Designing a minibinder against a DUF2141 protein

The target is a DUF2141 domain-containing protein from Pseudomonadota, and the sequence used may be just one domain of it. Its site combines a few strand residues with neighboring loops that carry both hydrophobic and charged side chains.

Target sequence: MSPCFSWKFSLAAGVLALLTPWVAAQPGGALDIMVAPVHSAQGAVRLSLYRDAATFRKEAQAVRVIELPAQQGALQFHVEGLEPGRYAVMVYHDENANQKLDLRFGMFPTEGYGLSQNPKVIGPPKFEDSAFEVKREGTQPLRIEMRY

The starting design is an 88-residue minibinder: QSLENISDEELQRLVNEFIDEDEEGKERFMERYKEKIDRIYEANFEKYRIYGNAEDEEEQRREGREEFDEFLRREPEKFLRLIRYLNQ

The predicted pose of the binder on its target:
Amino acid sequence: MSPCFSWKFSLAAGVLALLTPWVAAQPGGALDIMVAPVHSAQGAVRLSLYRDAATFRKEAQAVRVIELPAQQGALQFHVEGLEPGRYAVMVYHDENANQKLDLRFGMFPTEGYGLSQNPKVIGPPKFEDSAFEVKREGTQPLRIEMRY
Amino acid sequence: QSLENISDEELQRLVNEFIDEDEEGKERFMERYKEKIDRIYEANFEKYRIYGNAEDEEEQRREGREEFDEFLRREPEKFLRLIRYLNQ
Repeated sequence: MSPCFSWKFSLAAGVLALLTPWVAAQPGGALDIMVAPVHSAQGAVRLSLYRDAATFRKEAQAVRVIELPAQQGALQFHVEGLEPGRYAVMVYHDENANQKLDLRFGMFPTEGYGLSQNPKVIGPPKFEDSAFEVKREGTQPLRIEMRY
Repeated sequence: QSLENISDEELQRLVNEFIDEDEEGKERFMERYKEKIDRIYEANFEKYRIYGNAEDEEEQRREGREEFDEFLRREPEKFLRLIRYLNQ
């Protein structure tokens, strides 16, 4: 009587591939903003995000200011961590990199600019004409037409 | 003294008078009509300005006004066409 089979073992290789804890996606709204057309690669494109009419176009009071190097064609911005609610975006092509929208007579843009919702603007832009809703979660696409 | 609104015809006549002046006459004209030029500028600044940042607004107004006066001095015929366009 020979008990040659004294042991069996099975290695069940569990696939633990997986469960890295997803640690830090901060809840909040996000925006993917396509700005086009950008006419040249000179300078930067400067985007500012506003929460209400009282602060609209007052860059020192913007919720976000994002500046990217200019490139001809299209430029993509990404914004995260937004509370739900209404927002508006102003963007301009800061060709001479002076961090302001250049104006003839202090009135008329001499550089490319754009506004969310692409309103037809005569005179001071209004927050309501550019306003859009940001949801509690998820990424919302925007397309802003740069006008020169 | 009364600061009357400038009609389109009055604006045309004032600009035509300005065009005919030599450089000294133009300087006297700018000083003489400074308040009327101020009113034309301010009405259009309020109507057409795109940038409303209060921290920059006074500087933009000041710089814009200097540019506006220089445009009138250098190119009065184009200035008239601009004002007519803006008043339509």

Every structure and binding outcome here comes from computation, not experiment.

At the start, binder Y41, N44, F45 and Y48 in helix 2 lie against target F105 through F108. Binder F68 and F71 in helix 3 and L82 in helix 4 meet target F105, while the loop between helices 2 and 3 contributes I50. All substitutions are in the binder, and each mutant is built on and compared with the running best, initially the starting design.

The first mutant, K47->P + L82->W, is a far poorer predicted binder. K47 only grazes target G123 and P124, while L82 packs against target F105. The mutant has no reliable pose, so its contacts are unknown. Proline may disrupt helix 2, or tryptophan may crowd F105.

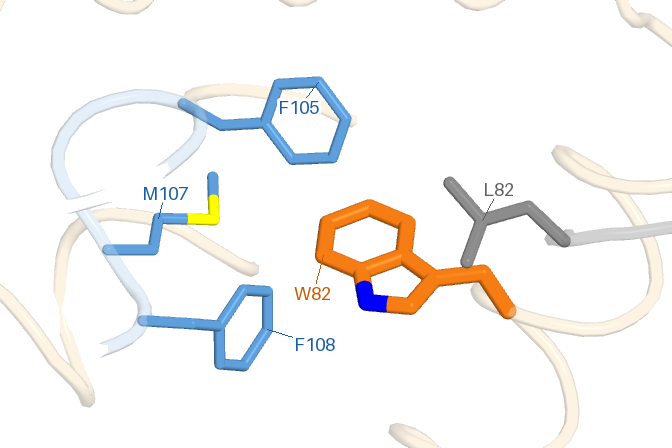
L82->W near target F105, M107 and F108, with the old side chain gray, the new one orange and target residues blue. The close-ups each come from a single predicted structure, whose polar contacts are dashed; the text goes by what most predictions agree on, which may be fewer bonds.

With R49->N + E67->W, predicted binding is much weaker. R49 only skims the target, but E67 forms a salt bridge with target R104 and a hydrogen bond to the backbone of target F105. No dependable pose emerges. Tryptophan cannot replace a carboxylate, which is one plausible cause.

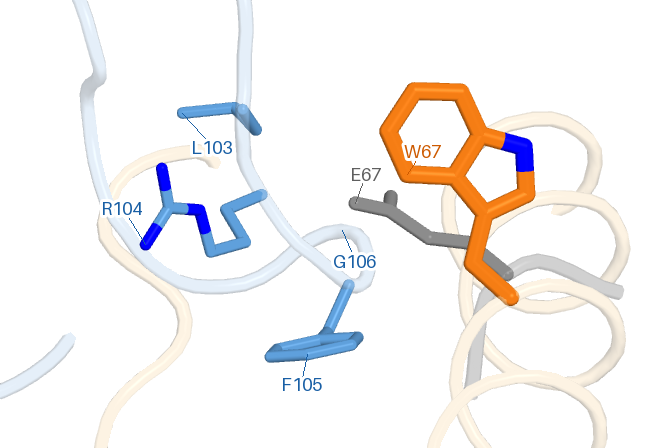
E67->W beside target L103 through G106.

G52->D + G64->L also weakens predicted binding sharply. Loop residue G52 sits near target R57, and G64 in helix 3 near target F105 and G106. The model cannot place this mutant with confidence. Either glycine may provide room or backbone freedom that a larger residue takes away.

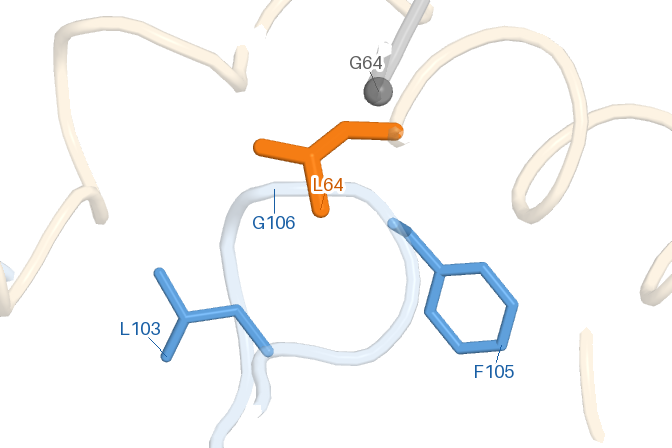
G64->L with target L103, F105 and G106.

I50->F + F68->M gives a far better predicted binder and becomes the running best. I50 rests on target L103, P109 and P125. F50 trades L103 for target M90, L101 and Y113, keeps its hydrogen bond to the backbone of target R57, and adds a backbone pairing with target M107. Nearby, binder R49 gains a backbone hydrogen bond to R57, and binder Y51 gains hydrogen bonds to target S48 and Y50. M68 meets target F105 just as F68 does. The larger ring appears to fill a hydrophobic pocket and seat the loop, though methionine may share the credit.

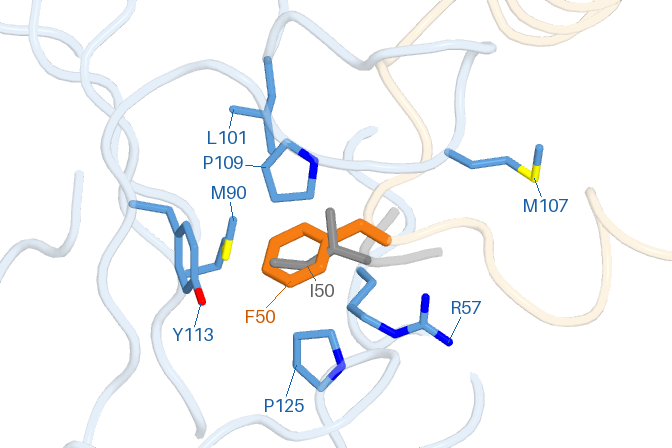
I50->F among target R57, M90, L101, M107, P109, Y113 and P125.

Predicted binding is far weaker for F50->I + L86->E, which has no trustworthy pose. It gives up the pocket's ring and puts a charge where L86, in helix 4, packs against target F108. The starting design does dock with I50, so isoleucine alone may not explain the result.

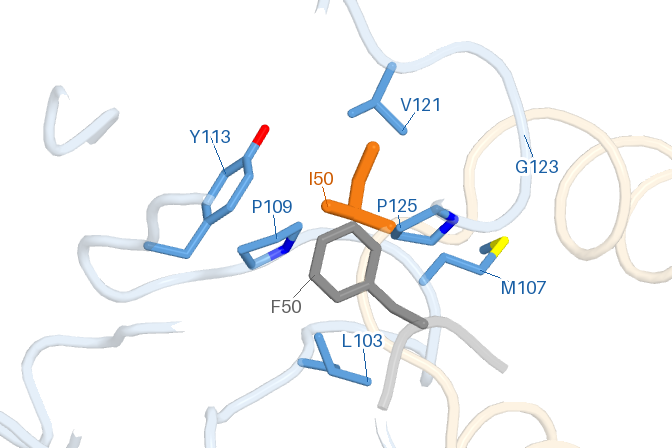
F50->I with target L103, M107, P109, Y113 and P125.

F50->I + E67->K is likewise a much poorer predicted binder. Again the pose is unresolved. Besides losing the ring, this mutant replaces the salt-bridge partner of target R104 with a positive charge, which would be expected to repel it.

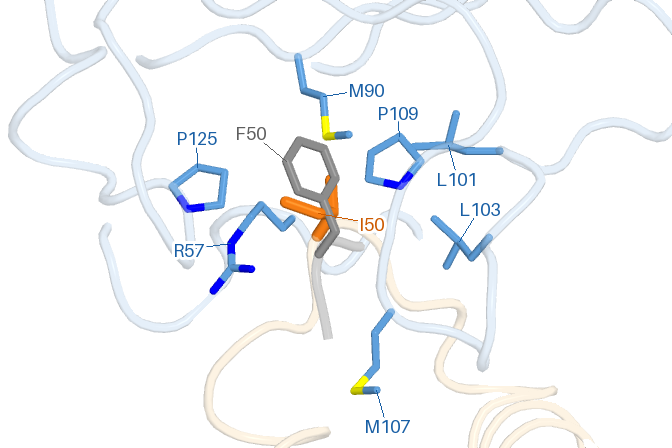
F50->I with target R57, M90, L101 and P109.

F50->Y + Y51->N leaves predicted binding about the same, and the running best stands. The pose shifts, but binder Y50 still packs on target M90, L101 and P109, and its backbone now pairs with target K58 and E59. Y51 lies against target M90, Y92 and L101 and hydrogen-bonds to target S48, Y50 and E59, whereas N51 makes backbone bonds to target E59 and A60. The loop apparently has another way to sit, with a ring at 50 but none at 51.

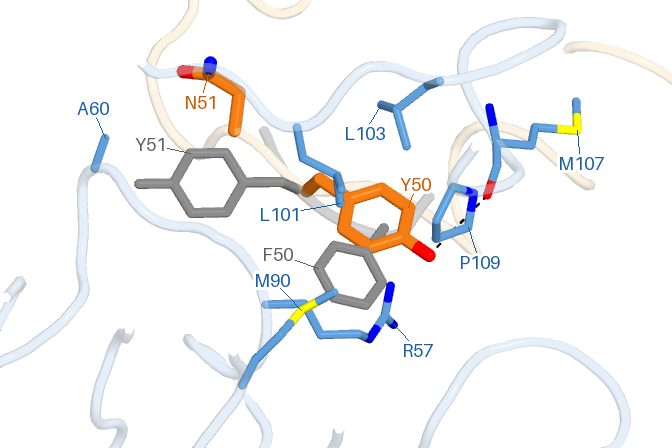
F50->Y + Y51->N near target R57, A60, M90 and L101, with the old binder laid onto the new pose.

F50->N + Q60->L makes a far poorer predicted binder. N50 merely brushes target R57 and L103, and binder Y51 loses its hydrogen bonds to target S48, Y50 and E59. In helix 3, L60 rests against target G106 instead of hydrogen-bonding to its backbone as Q60 does. A small polar side chain probably leaves the pocket unfilled.

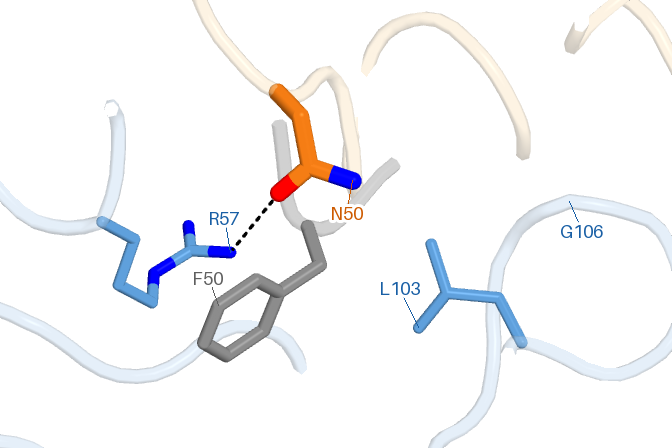
F50->N near target R57, L103 and G106, with the old binder laid onto the new pose.

For E4->L + Q60->E, predicted binding is stronger, and both substitutions join the running best. Position 4 has no lasting target contact before or after, and E60 gives up the bond to target G106 without forming another. The contacts do not explain the gain, but that bond appears dispensable.

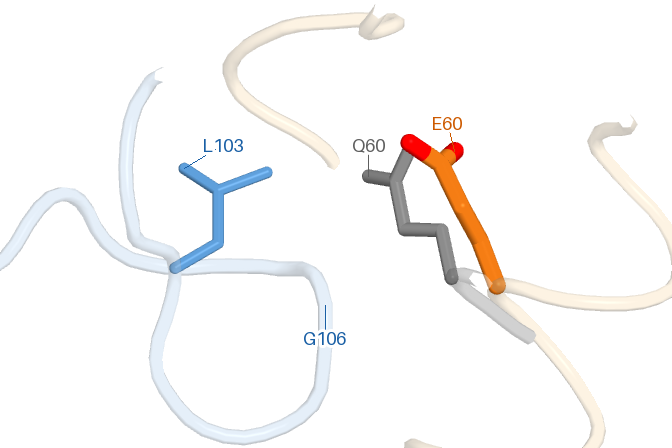
Q60->E near target L103 and G106.

R49->G + F71->L weakens predicted binding greatly. G49 loses the backbone hydrogen bond to target R57, the pose shifts, and binder F50 loses its bonds to target R57 and M107. L71 still packs on target F105, as F71 does. Glycine may make the loop too flexible to hold its position.

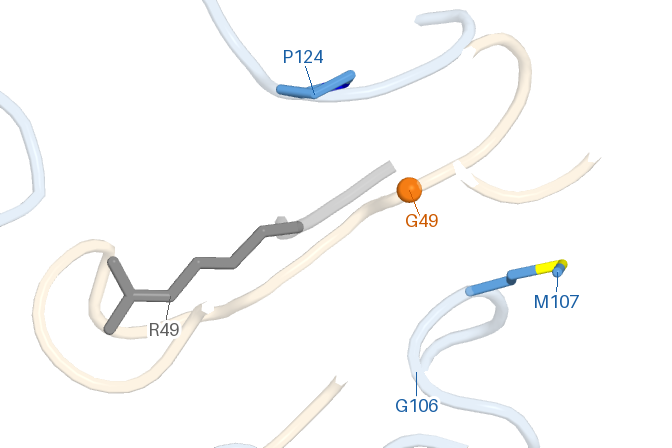
R49->G beside target G106, M107 and P124.

F29->L + R49->G is a much poorer predicted binder too. Position 29, in helix 2, stays clear of the target with either residue. Once more the pose moves, and binder positions 49 and 50 lose their bonds to target R57. The same disturbance with a different partner substitution points toward G49 as the cause.

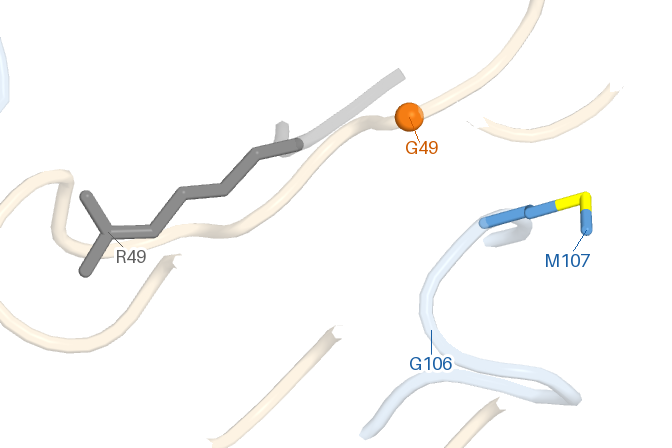
R49->G next to target G106 and M107.

With F50->P + F71->L, predicted binding is far weaker. L71 keeps its contact with target F105. P50 touches target L103, P109, Y113 and P125, but no longer reaches M90 or L101 and loses the bonds to R57 and M107. Proline is short and lacks a backbone NH, so it probably fails at both packing and pairing.

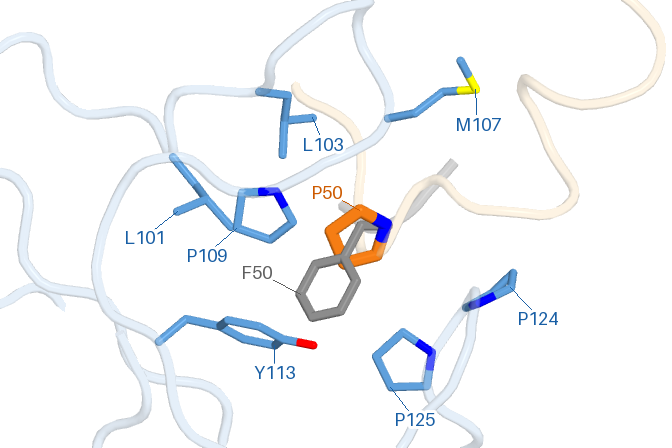
F50->P among target L101, L103, P109, Y113 and P125.

F50->Q + N53->Q yields a far poorer predicted binder. Q50 keeps the bond to target R57 but none of the pocket packing. N53 lies against target K100 and hydrogen-bonds to the backbone of target L101, while the longer Q53 makes only glancing contact. Binder Y51 also loses its bonds to target S48 and Y50, suggesting that the whole loop loosens.

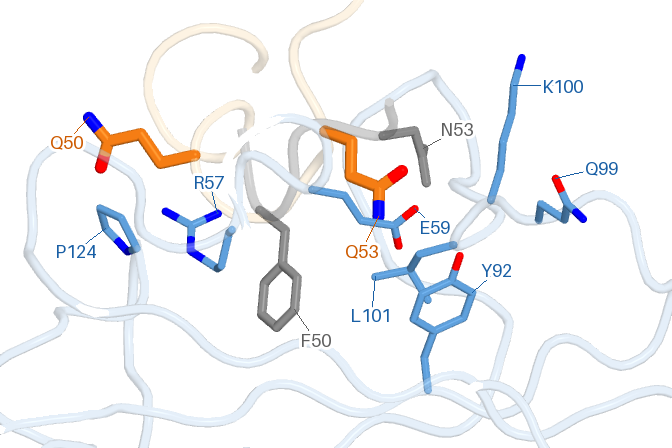
F50->Q + N53->Q near target R57, E59, K100 and L101.

N44->A + K47->R is a better predicted binder and takes over as the running best. N44 by now scarcely meets target M107, whereas A44 packs against it. Position 47 only grazes target P124 with either residue. Alanine favors helices and offers a nonpolar surface to methionine, which may account for the gain, although arginine could contribute.

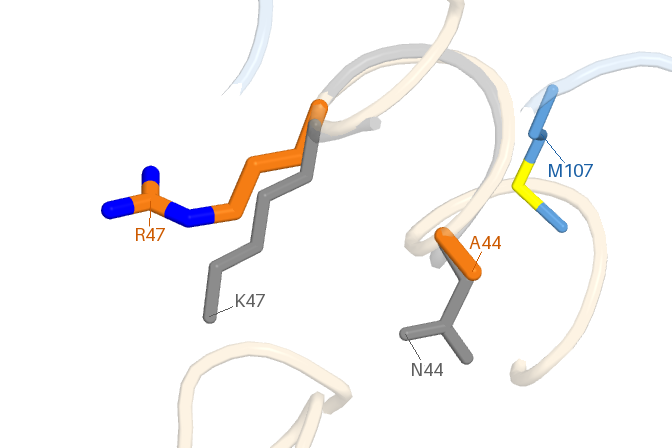
N44->A + K47->R with target M107.

Predicted binding becomes much weaker with N53->V + E55->D. Valine has no side-chain group to bond to the backbone of target L101, and neither V53 nor the shorter D55 keeps the contact with target K100. Binder R49 and Y51 lose hydrogen bonds as well, so this end of the loop may help position the rest.

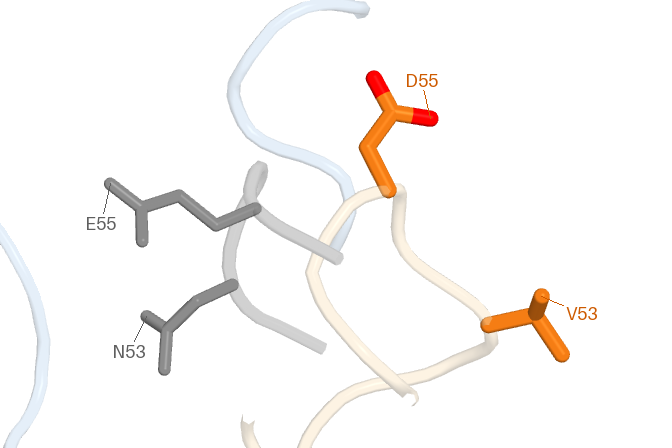
N53->V + E55->D, with the old binder laid onto the new pose.

Y48->R + M68->F produces a far poorer predicted binder. Y48 packs on target F108, which R48 hardly reaches, and binder F45 loses contact with target M107. Position 68 meets target F105 either way. Lost aromatic packing is a likely cause, but a cost from restoring F68 cannot be excluded.

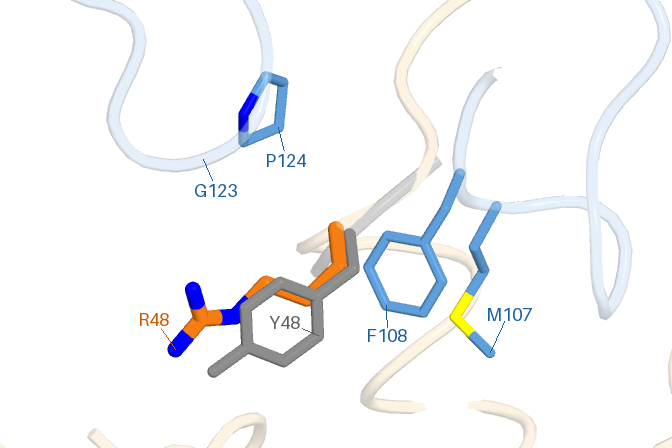
Y48->R near target M107, F108, G123 and P124.

The overall best carries E4->L + N44->A + K47->R + I50->F + Q60->E + F68->M. It is a far better predicted binder than the start, and its interface is modelled with confidence.

Final sequence: QSLLNISDEELQRLVNEFIDEDEEGKERFMERYKEKIDRIYEAAFERYRFYGNAEDEEEERREGREEMDEFLRREPEKFLRLIRYLNQ

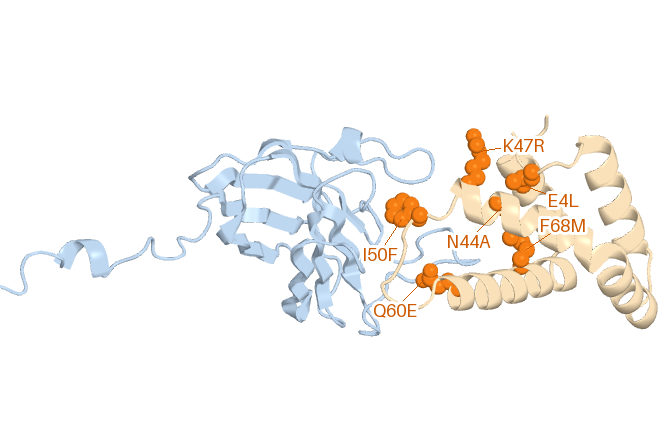
The final complex, with the target pale blue, the binder pale orange and side chains that differ from the start as orange spheres.

Because substitutions come in pairs, the lesson for any one position is an inference. The predictions favor an aromatic ring at binder position 50, filling the pocket around target M90, L101 and P109. The surrounding loop does well with R49, a glycine at 52, N53 and E55, lying along target R57, E59, K100 and L101. Binder Y51 reaches the target's strands, though asparagine is tolerated there alongside tyrosine at 50.

The predictions also favor hydrophobic cover for target F105, M107 and F108, supplied by binder Y41, A44, F45, Y48, M68, F71, L82 and L86, with an acidic residue at 67 facing target R104. They argue against nonaromatic residues at 50 and glycine at 49. More tentatively, they argue against charges at 48 and 86, loss of the acid at 67, proline at 47, and extra bulk at 52, 64 and 82.